# Fitting a helical minibinder to a single-stranded DNA-binding protein

How can a small helical protein hold on to a surface that is partly greasy and partly charged? At this site on a single-stranded DNA-binding protein from Stenotrophomonas, strands expose hydrophobic side chains and backbone groups among lysines, arginines and a few acidic residues. A binder has to cover the nonpolar patches while finding partners for the polar groups it takes away from water.

Target sequence: MKIQILSDKVLTKSIPARGERAAMQFNEQVAAILDNDGGFPKPFKISLEAGEHPYRPGMYTFDPASFVTDEYERLKIGRGIKLIAIDEKVPPPVKAS

Starting binder, 72 residues: GMSEEEELEELFMDFMEVAESEQELDQMGNFLIKIARSSGKKRVARVLRRVIKKAPKKYRRVLRRILRELEQ

In silico complex, binder last:
């Protein structure tokens, strides 16, 4: 399964401070699951931890740590989605000596 | 100010106001679970039960799932 990141843009939602509780921010990044049959990419959002850098544009797969079991002992994607890069966009050196 | 449970309840209400979907609210559940580790699972679960009674119908399933995780 291939995941595409098109942009390193971070979407931020804010919870205001209330009383002694500090303001909170939720950072998200848009990703898309690529269909093997050439169908339209299926977008989804990835939650980023505070201070976590966004994924750079490129191709990815799910980190196995992204999977959890539910109460029916079925495998599913958890809340902490992590991605592993599978393609590098930097071309190799073309002129070896 | 406010008691710790009142602050938690206000925080849960803010989550529901800011969330634009069930999925976003579910992802915010990570913060609730982190809070439960520091504030005590019992306190957070007690507040969440009260919040579920007030929550919009579209969010109650996600909130009950988070509650179940807290009480496991």
């Amino acid at each position: 399964m291939k995941i595409q990141i098109l942009s390193d843009k971070v979407l931020t939602k804010s919870i205001p401070a209330r009383g002694e509780r500090a303001a909170m921010q939720f950072n998200e990044q848009v990703a898309a699951i690529l269909d093997n049959d050439g169908g339209f990419p299926k977008p989804f959002k990835i939650s980023l931890e505070a201070g976590e850098h966004p994924y750079r544009p490129g191709m990815y797969t799910f980190d196995p740590a992204s999977f959890v079991t539910d109460e029916y002992e079925r495998l599913k994607i958890g809340r902490g989605i992590k991605l592993i890069a599978i393609d590098e966009k930097v071309p190799p050196p073309v002129k070896a000596s | 100010g406010m008691s710790e449970e009142e602050e938690l309840e206000e925080l849960f209400m803010d989550f529901m106001e800011v969330a634009e979907s069930e999925q976003e609210l579910d992802q915010m559940g990570n913060f609730l679970i982190k809070i439960a580790r520091s504030s005590g699972k019992k306190r957070v679960a007690r507040v969440l039960r009260r919040v579920i009674k007030k929550a919009p119908k579209k969010y109650r399933r996600v909130l009950r799932r988070i509650l179940r995780e807290l009480e496991q």

All structures and changes in binding described here come from prediction, with no experimental measurement. Each candidate adds mutations to the template, the best design up to that point, and is compared with it.

In the starting model, the binder's first helix lies against target I15 and R18. Its second runs past target F26, K45, S47 and R79, and its fourth adds salt bridges. Mutations always refer to the binder.

## Candidate 1: L8V, E20P, N30I, F31A

Together, L8V, E20P, N30I and F31A are predicted to be very harmful, and no reliable complex emerges. In the template, binder F31 rests on target M24 and F26, loop residue E20 pairs with target K13, and N30 touches target R79. Alanine removes the ring and proline removes the charge while constraining the loop, so several explanations are plausible. The starting design remains the template.

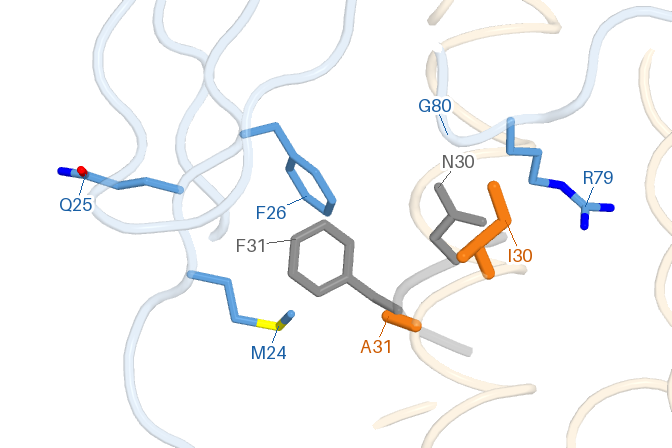
N30I and F31A overlaid on the earlier pose near target M24, F26 and R79, with old side chains gray, new ones orange and target residues blue. Dashes in these pictures mark polar contacts in a single prediction; the discussion ignores those that don't recur across predictions.

## Candidate 2: A19F, D26E

The pairing of A19F with D26E is predicted to be helpful. Loop residue A19 has no steady partner, whereas phenylalanine reaches target K13, F26 and E28. In helix 2, E26 keeps the salt bridge to target R79 but gives up the aspartate's packing and backbone hydrogen bond there. Binder Q27 also gains a hydrogen bond to the backbone of target S47.

The added aromatic surface is an appealing explanation, though neither mutation is tested alone. Both enter the template.

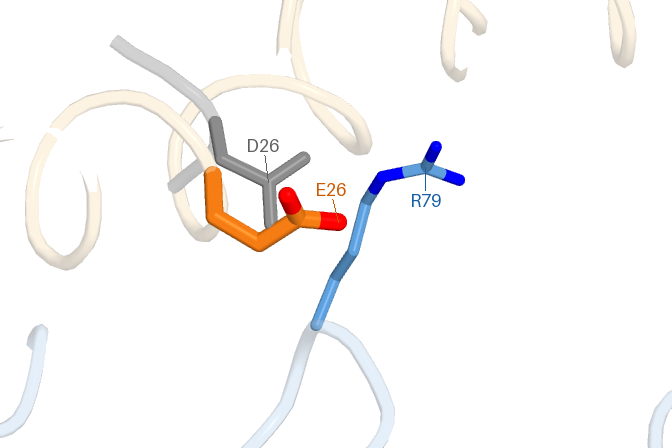
D26E beside target R79.

## Candidate 3: D14E

Although it adds only a methylene group, D14E is predicted to be very harmful. In helix 1, D14 nestles against target I15, P16 and R18 and forms a salt bridge with the arginine. Glutamate keeps that bridge and the I15 contact but loses the rest, and binder E10 also stops packing against R18. The short side chain appears to allow a close fit that charge alone cannot supply.

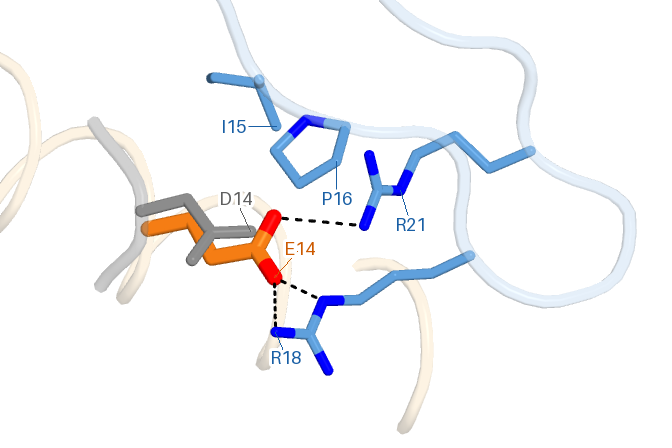
D14E with target I15, P16, R18 and R21.

## Candidate 4: F31M, S39V

Combining F31M and S39V is predicted to do severe harm, leaving the binder without a dependable placement. Methionine replaces the helix 2 ring that covers target M24 and F26. S39 has no stable target contact, so any effect of valine, a poorer helix former than many residues, may be indirect.

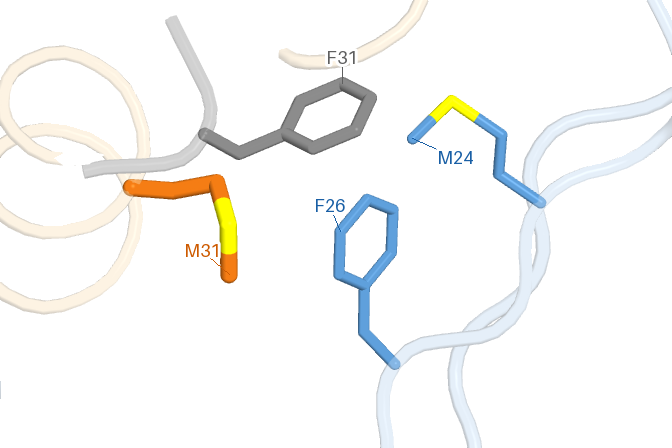
F31M near target M24 and F26.

## Candidate 5: F15N, V18Y, M28F, I66Q

The set F15N, V18Y, M28F and I66Q is predicted to be strongly harmful, with no trustworthy bound structure. In the template, binder F15 and M28 both meet target F26, while F15 and V18 flank target I15. Asparagine puts a polar group into this hydrophobic cluster, and the new rings may crowd it. I66Q could also disturb the binder's own packing. The candidate is dropped.

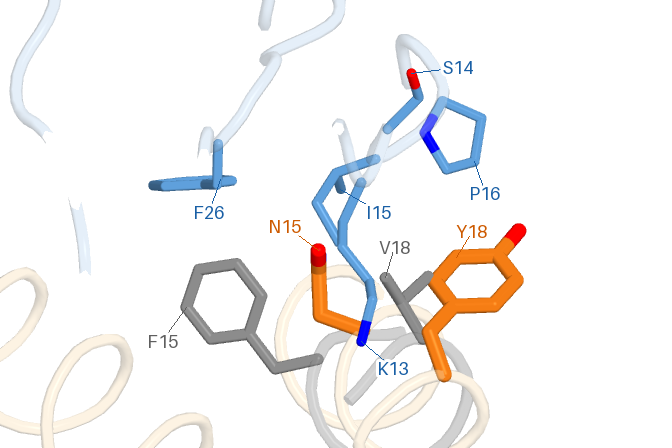
V18Y and F15N superimposed on the earlier pose, with target K13, I15 and F26.

## Candidate 6: F31M

On its own, F31M is predicted to be harmful, though less drastically than with S39V. Methionine touches target M24 and F26 just as phenylalanine does, so the list of partners does not explain the decline. A flexible chain may cover this patch less well than a flat ring in the present surroundings. The template keeps F31.

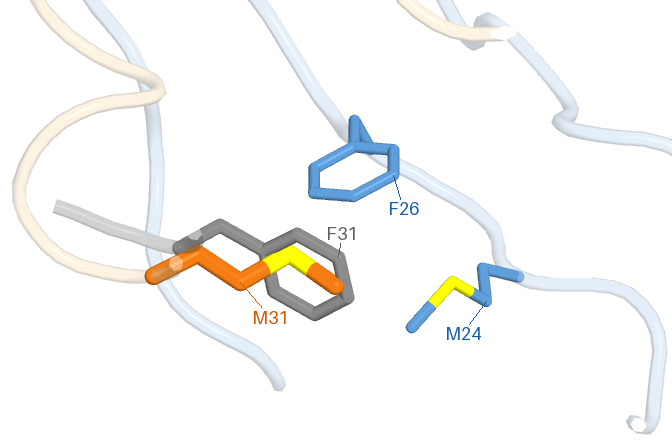
The single mutation F31M against target M24 and F26.

## Candidate 7: E7R, V18L, E26Y, E69K

Severe harm is predicted for E7R, V18L, E26Y and E69K together, and the binder's position becomes uncertain. Binder E26 and E69 both form salt bridges with target R79 in the template. Tyrosine neutralizes one and lysine reverses the other, while E7R adds positive charge near target R18 and R21. Electrostatics is a likely cause, although leucine may also fit differently against target K13 and I15.

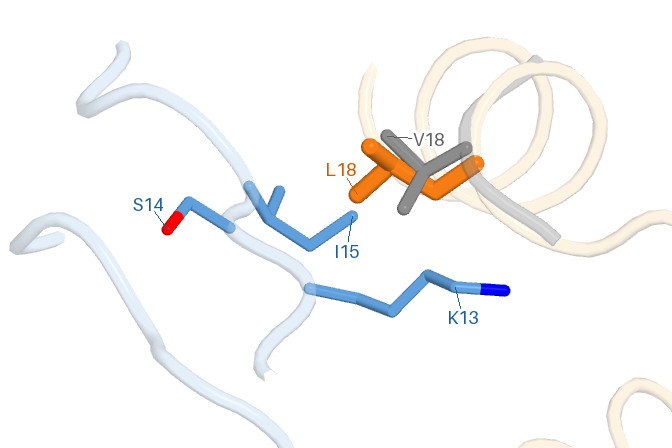
V18L placed on the earlier pose next to target K13, S14 and I15.

## Candidate 8: D14V, Q27S

D14V with Q27S is predicted to be highly harmful and yields no convincing complex. Valine cannot replace the aspartate's salt bridge to target R18. In helix 2, Q27 hydrogen-bonds to the backbone of target K45 and S47, and serine is probably too short to do the same. Either loss could matter.

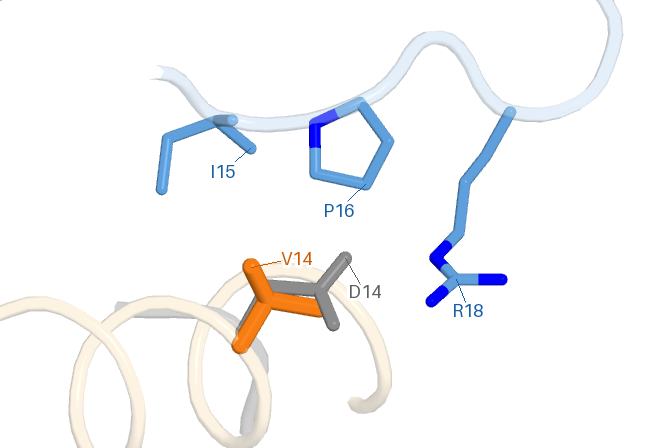
D14V overlaid on the earlier pose near target I15, P16 and R18.

## Candidate 9: N30H, F31S

For N30H and F31S, the predicted effect is very harmful. Histidine keeps the contact with target R79 and adds hydrogen bonds to the backbone of G78 and R79. Serine still touches target F26 but leaves M24. Elsewhere, binder D14, F19 and E24 lose packing, while R65 gains some against target K76. The new hydrogen bonds apparently cannot make up for poorer coverage of the surface.

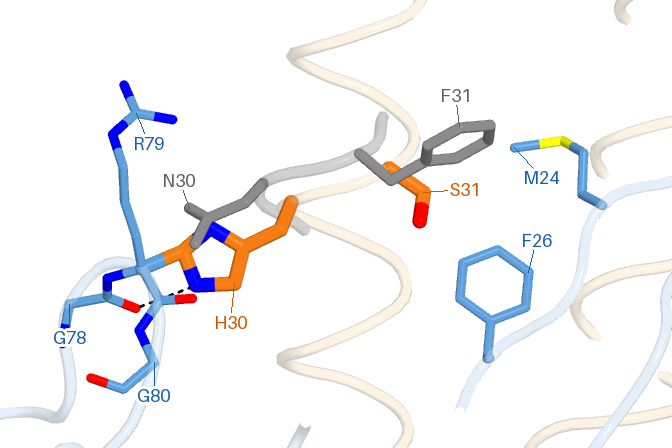
N30H and F31S with target M24, F26, G78 and R79.

## Candidate 10: L8Y, V18Q, G29E, E69Y

Changing L8Y, V18Q, G29E and E69Y at once is predicted to be very harmful, and no binding mode is well supported. Glutamine puts an amide where binder V18 meets target K13 and I15, and tyrosine removes the charge that pairs binder E69 with target R79. L8 and G29 have little or no target contact, so their contribution is hard to judge.

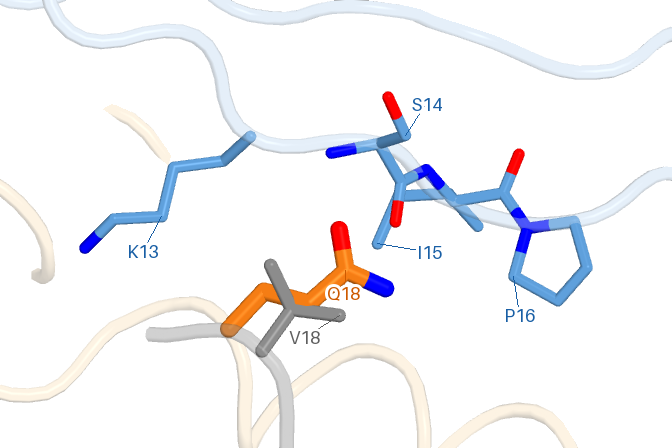
V18Q superimposed on the earlier pose, with target K13, I15 and P16.

## Candidate 11: D14S, Q27N

D14S and Q27N are jointly predicted to cause major harm, with the docking left unresolved. Serine is compact but has no charge to offer target R18. Asparagine retains an amide on a shorter arm, which may fall short of the target backbone at K45 and S47. The effects cannot be separated, but every replacement of binder D14 so far comes with a large decline.

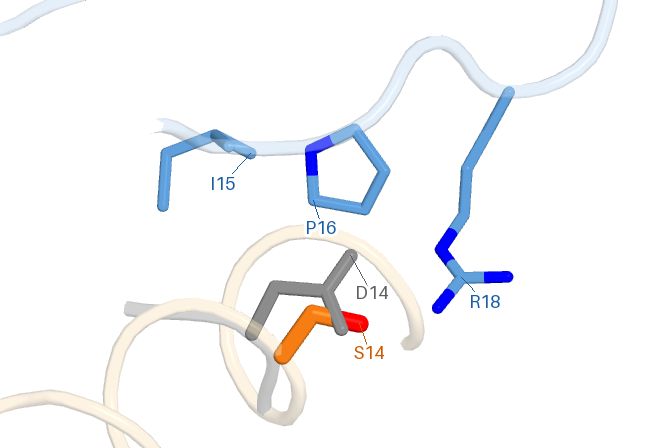
D14S placed on the earlier pose beside target I15, P16 and R18.

## Candidate 12: E7R

Even alone, E7R is predicted to be very harmful, giving no credible complex. Binder E7, early in helix 1, only grazes the target loop from R18 to R21. That loop carries arginines, so reversing the charge may turn attraction into repulsion, which acts without close contact. This mutation could by itself account for the outcome of candidate 7.

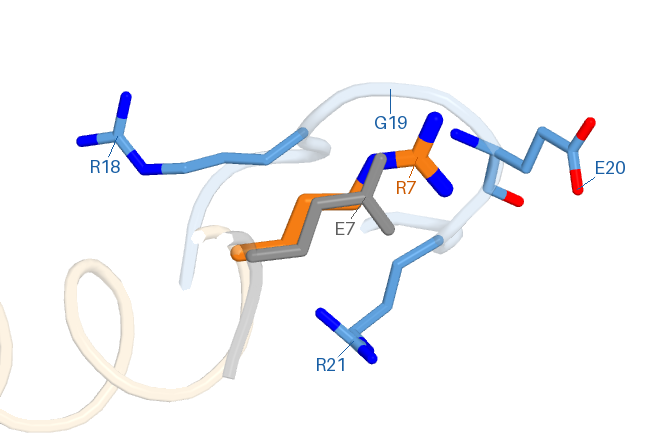
E7R overlaid on the earlier pose at the target loop of R18, G19, E20 and R21.

## Candidate 13: M28Q

M28Q is predicted to be helpful. Methionine in this helix 2 position lies against target F26. Glutamine, of similar length, preserves that contact and adds a hydrogen bond to target S47. The position seems to sit where hydrophobic surface gives way to polar surface, suiting a carbon chain with a polar tip. Q28 joins the template.

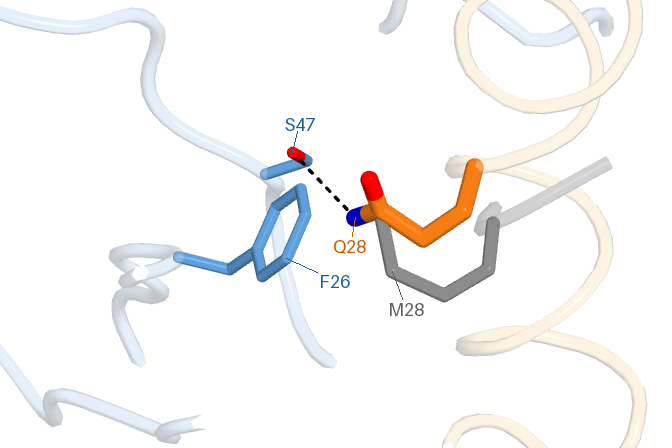
M28Q with target F26 and S47.

## Candidate 14: Q23R, Q27M

Taken together, Q23R and Q27M are predicted to be harmless, with no clear gain. Binder Q23 hydrogen-bonds to the backbone of target K45, whereas arginine reaches that of G78. Methionine gives up the backbone hydrogen bonds of Q27 but lies along target E28, K45, I46 and S47. Broader packing may offset the lost polar contacts, so glutamine is not indispensable at position 27 in this pairing. The template is unchanged.

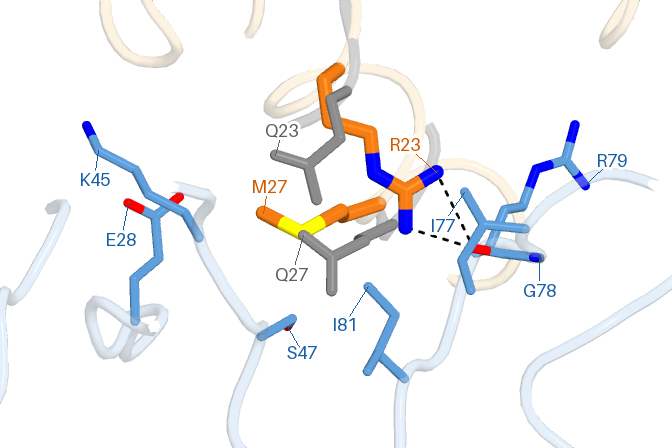
Q27M and Q23R among target E28, K45, S47 and G78.

## Candidate 15: F15M

The prediction for F15M is that it is harmless. In helix 1, methionine keeps the ring's contacts with target I15 and F26 but lets go of M24, which binder L11 now touches. Binder E20 gains a salt bridge to target K13, while D14 loses contact with target P16. These shifts appear to balance, and the template retains F15.

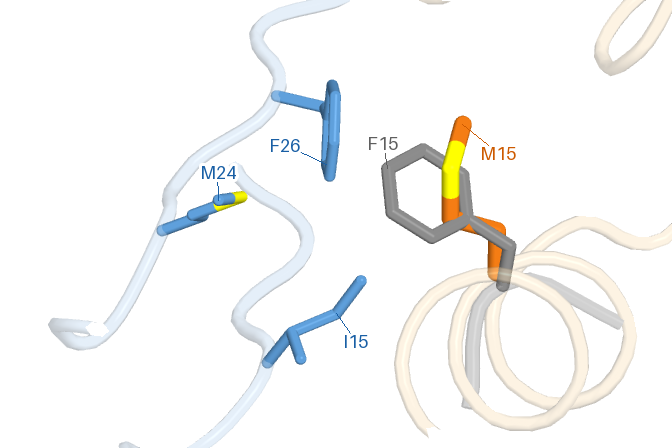
F15M near target I15, M24 and F26.

## Candidate 16: E7L, G29I

E7L plus G29I is predicted to be severely harmful, and the complex cannot be modelled with confidence. Leucine removes the negative charge beside the target's arginine-bearing loop, a loss it shares with E7R. Isoleucine also adds branched bulk to helix 2, where glycine only brushes target R79. Either change could be responsible.

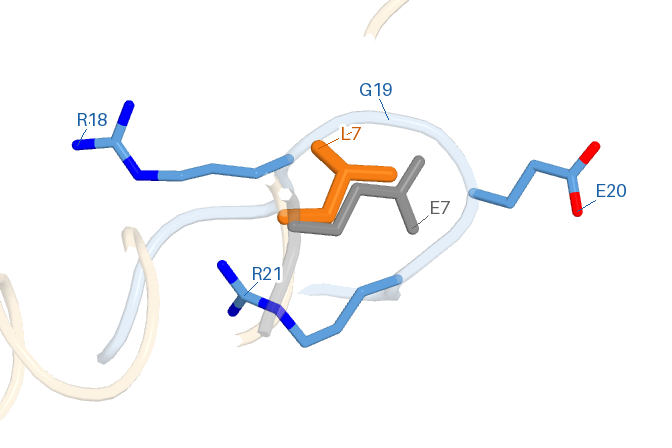
E7L superimposed on the earlier pose, with target R18, G19, E20 and R21.

## Candidate 17: L8W, F15M, N30D, F31M

The combination of L8W, F15M, N30D and F31M is predicted to be helpful. Aspartate turns the hydrogen bond from binder N30 to target R79 into a salt bridge. The methionines divide the patch that both rings covered, with M15 on target F26 and M31 on target M24. W8, like the leucine before it, has no steady target contact. Binder M2, E7 and E20 gain contacts with target R18, G19 and K13 respectively, while binder D14 and F19 lose some packing.

F15M alone is predicted to be harmless and F31M alone, on an earlier template, harmful, so context evidently matters. The salt bridge is a plausible contributor, but no candidate isolates it. All four mutations are carried forward.

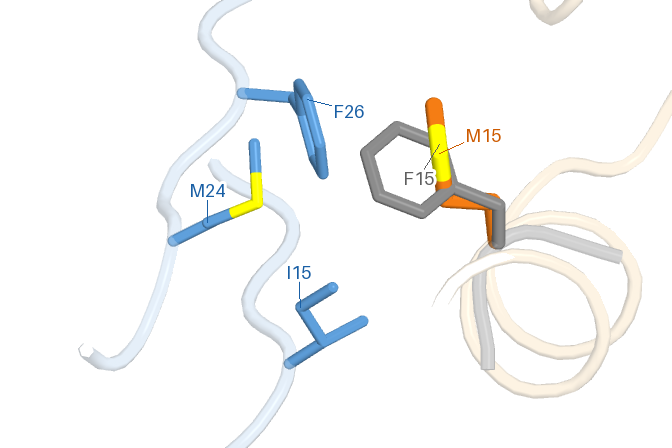
F15M with target I15, M24 and F26.

## Candidate 18: E26D, Q28R, G29Q, I33V

As a group, E26D, Q28R, G29Q and I33V are predicted to be very harmful. Binder E26 bridges target K76 and R79, but the shorter aspartate holds only K76. Arginine at position 28 still lies against target F26, yet trades the hydrogen bond to S47 for one to the backbone of target N27. Positions 29 and 33 have little target contact before or after.

Binder E20 and E69 also lose their salt bridges to target K13 and R79. Despite a few new contacts elsewhere, the weakened charge network probably dominates, and the template stands.

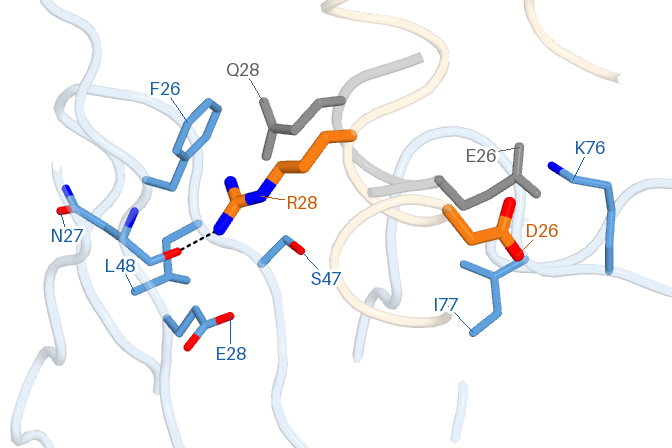
Q28R and E26D with target F26, N27, S47 and K76.

## The resulting design

The best design is candidate 17, which differs from the start by L8W, F15M, A19F, D26E, M28Q, N30D and F31M. Its modelled interface is confident, and it is predicted to be a large improvement on the starting binder.

Final sequence: GMSEEEEWEELFMDMMEVFESEQELEQQGDMLIKIARSSGKKRVARVLRRVIKKAPKKYRRVLRRILRELEQ

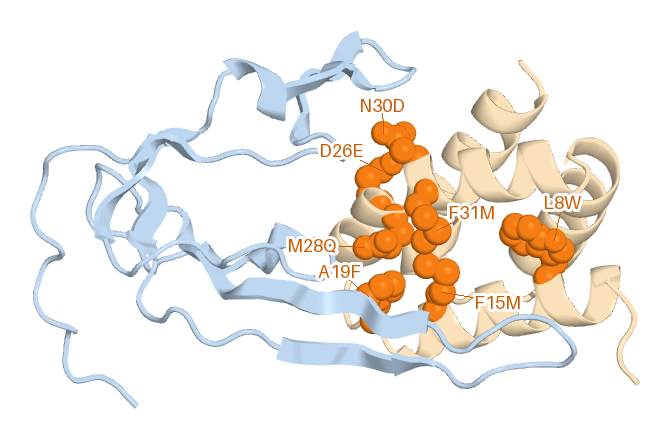
The whole final complex, with the target pale blue, the binder pale orange and side chains that differ from the start as orange spheres.

## What this target wants

The predictions favor acidic side chains facing the target's basic residues. Binder E10 and D14 engage target R18, and position 14 prefers the short aspartate. Binder E26, D30 and E69 gather around target R79, while E20 and E24 pair with target K13 and K45. Glutamate is also favored at position 7, despite its light contact.

Between these charges, the models favor nonpolar residues at binder positions 15, 18, 19 and 31, covering target I15, M24 and F26. Methionine can replace phenylalanine at 15, but at 31 it succeeds only alongside other mutations. Near target S47, the preference is for long side chains: glutamine at 28, and glutamine at 27, or methionine when paired with R23.

The predictions argue against arginine at position 7 and against lengthening D14. Stripping acids from around target R79, shortening Q27 and placing small or polar residues at 15, 18 or 31 also look risky, though that evidence comes from combined mutations.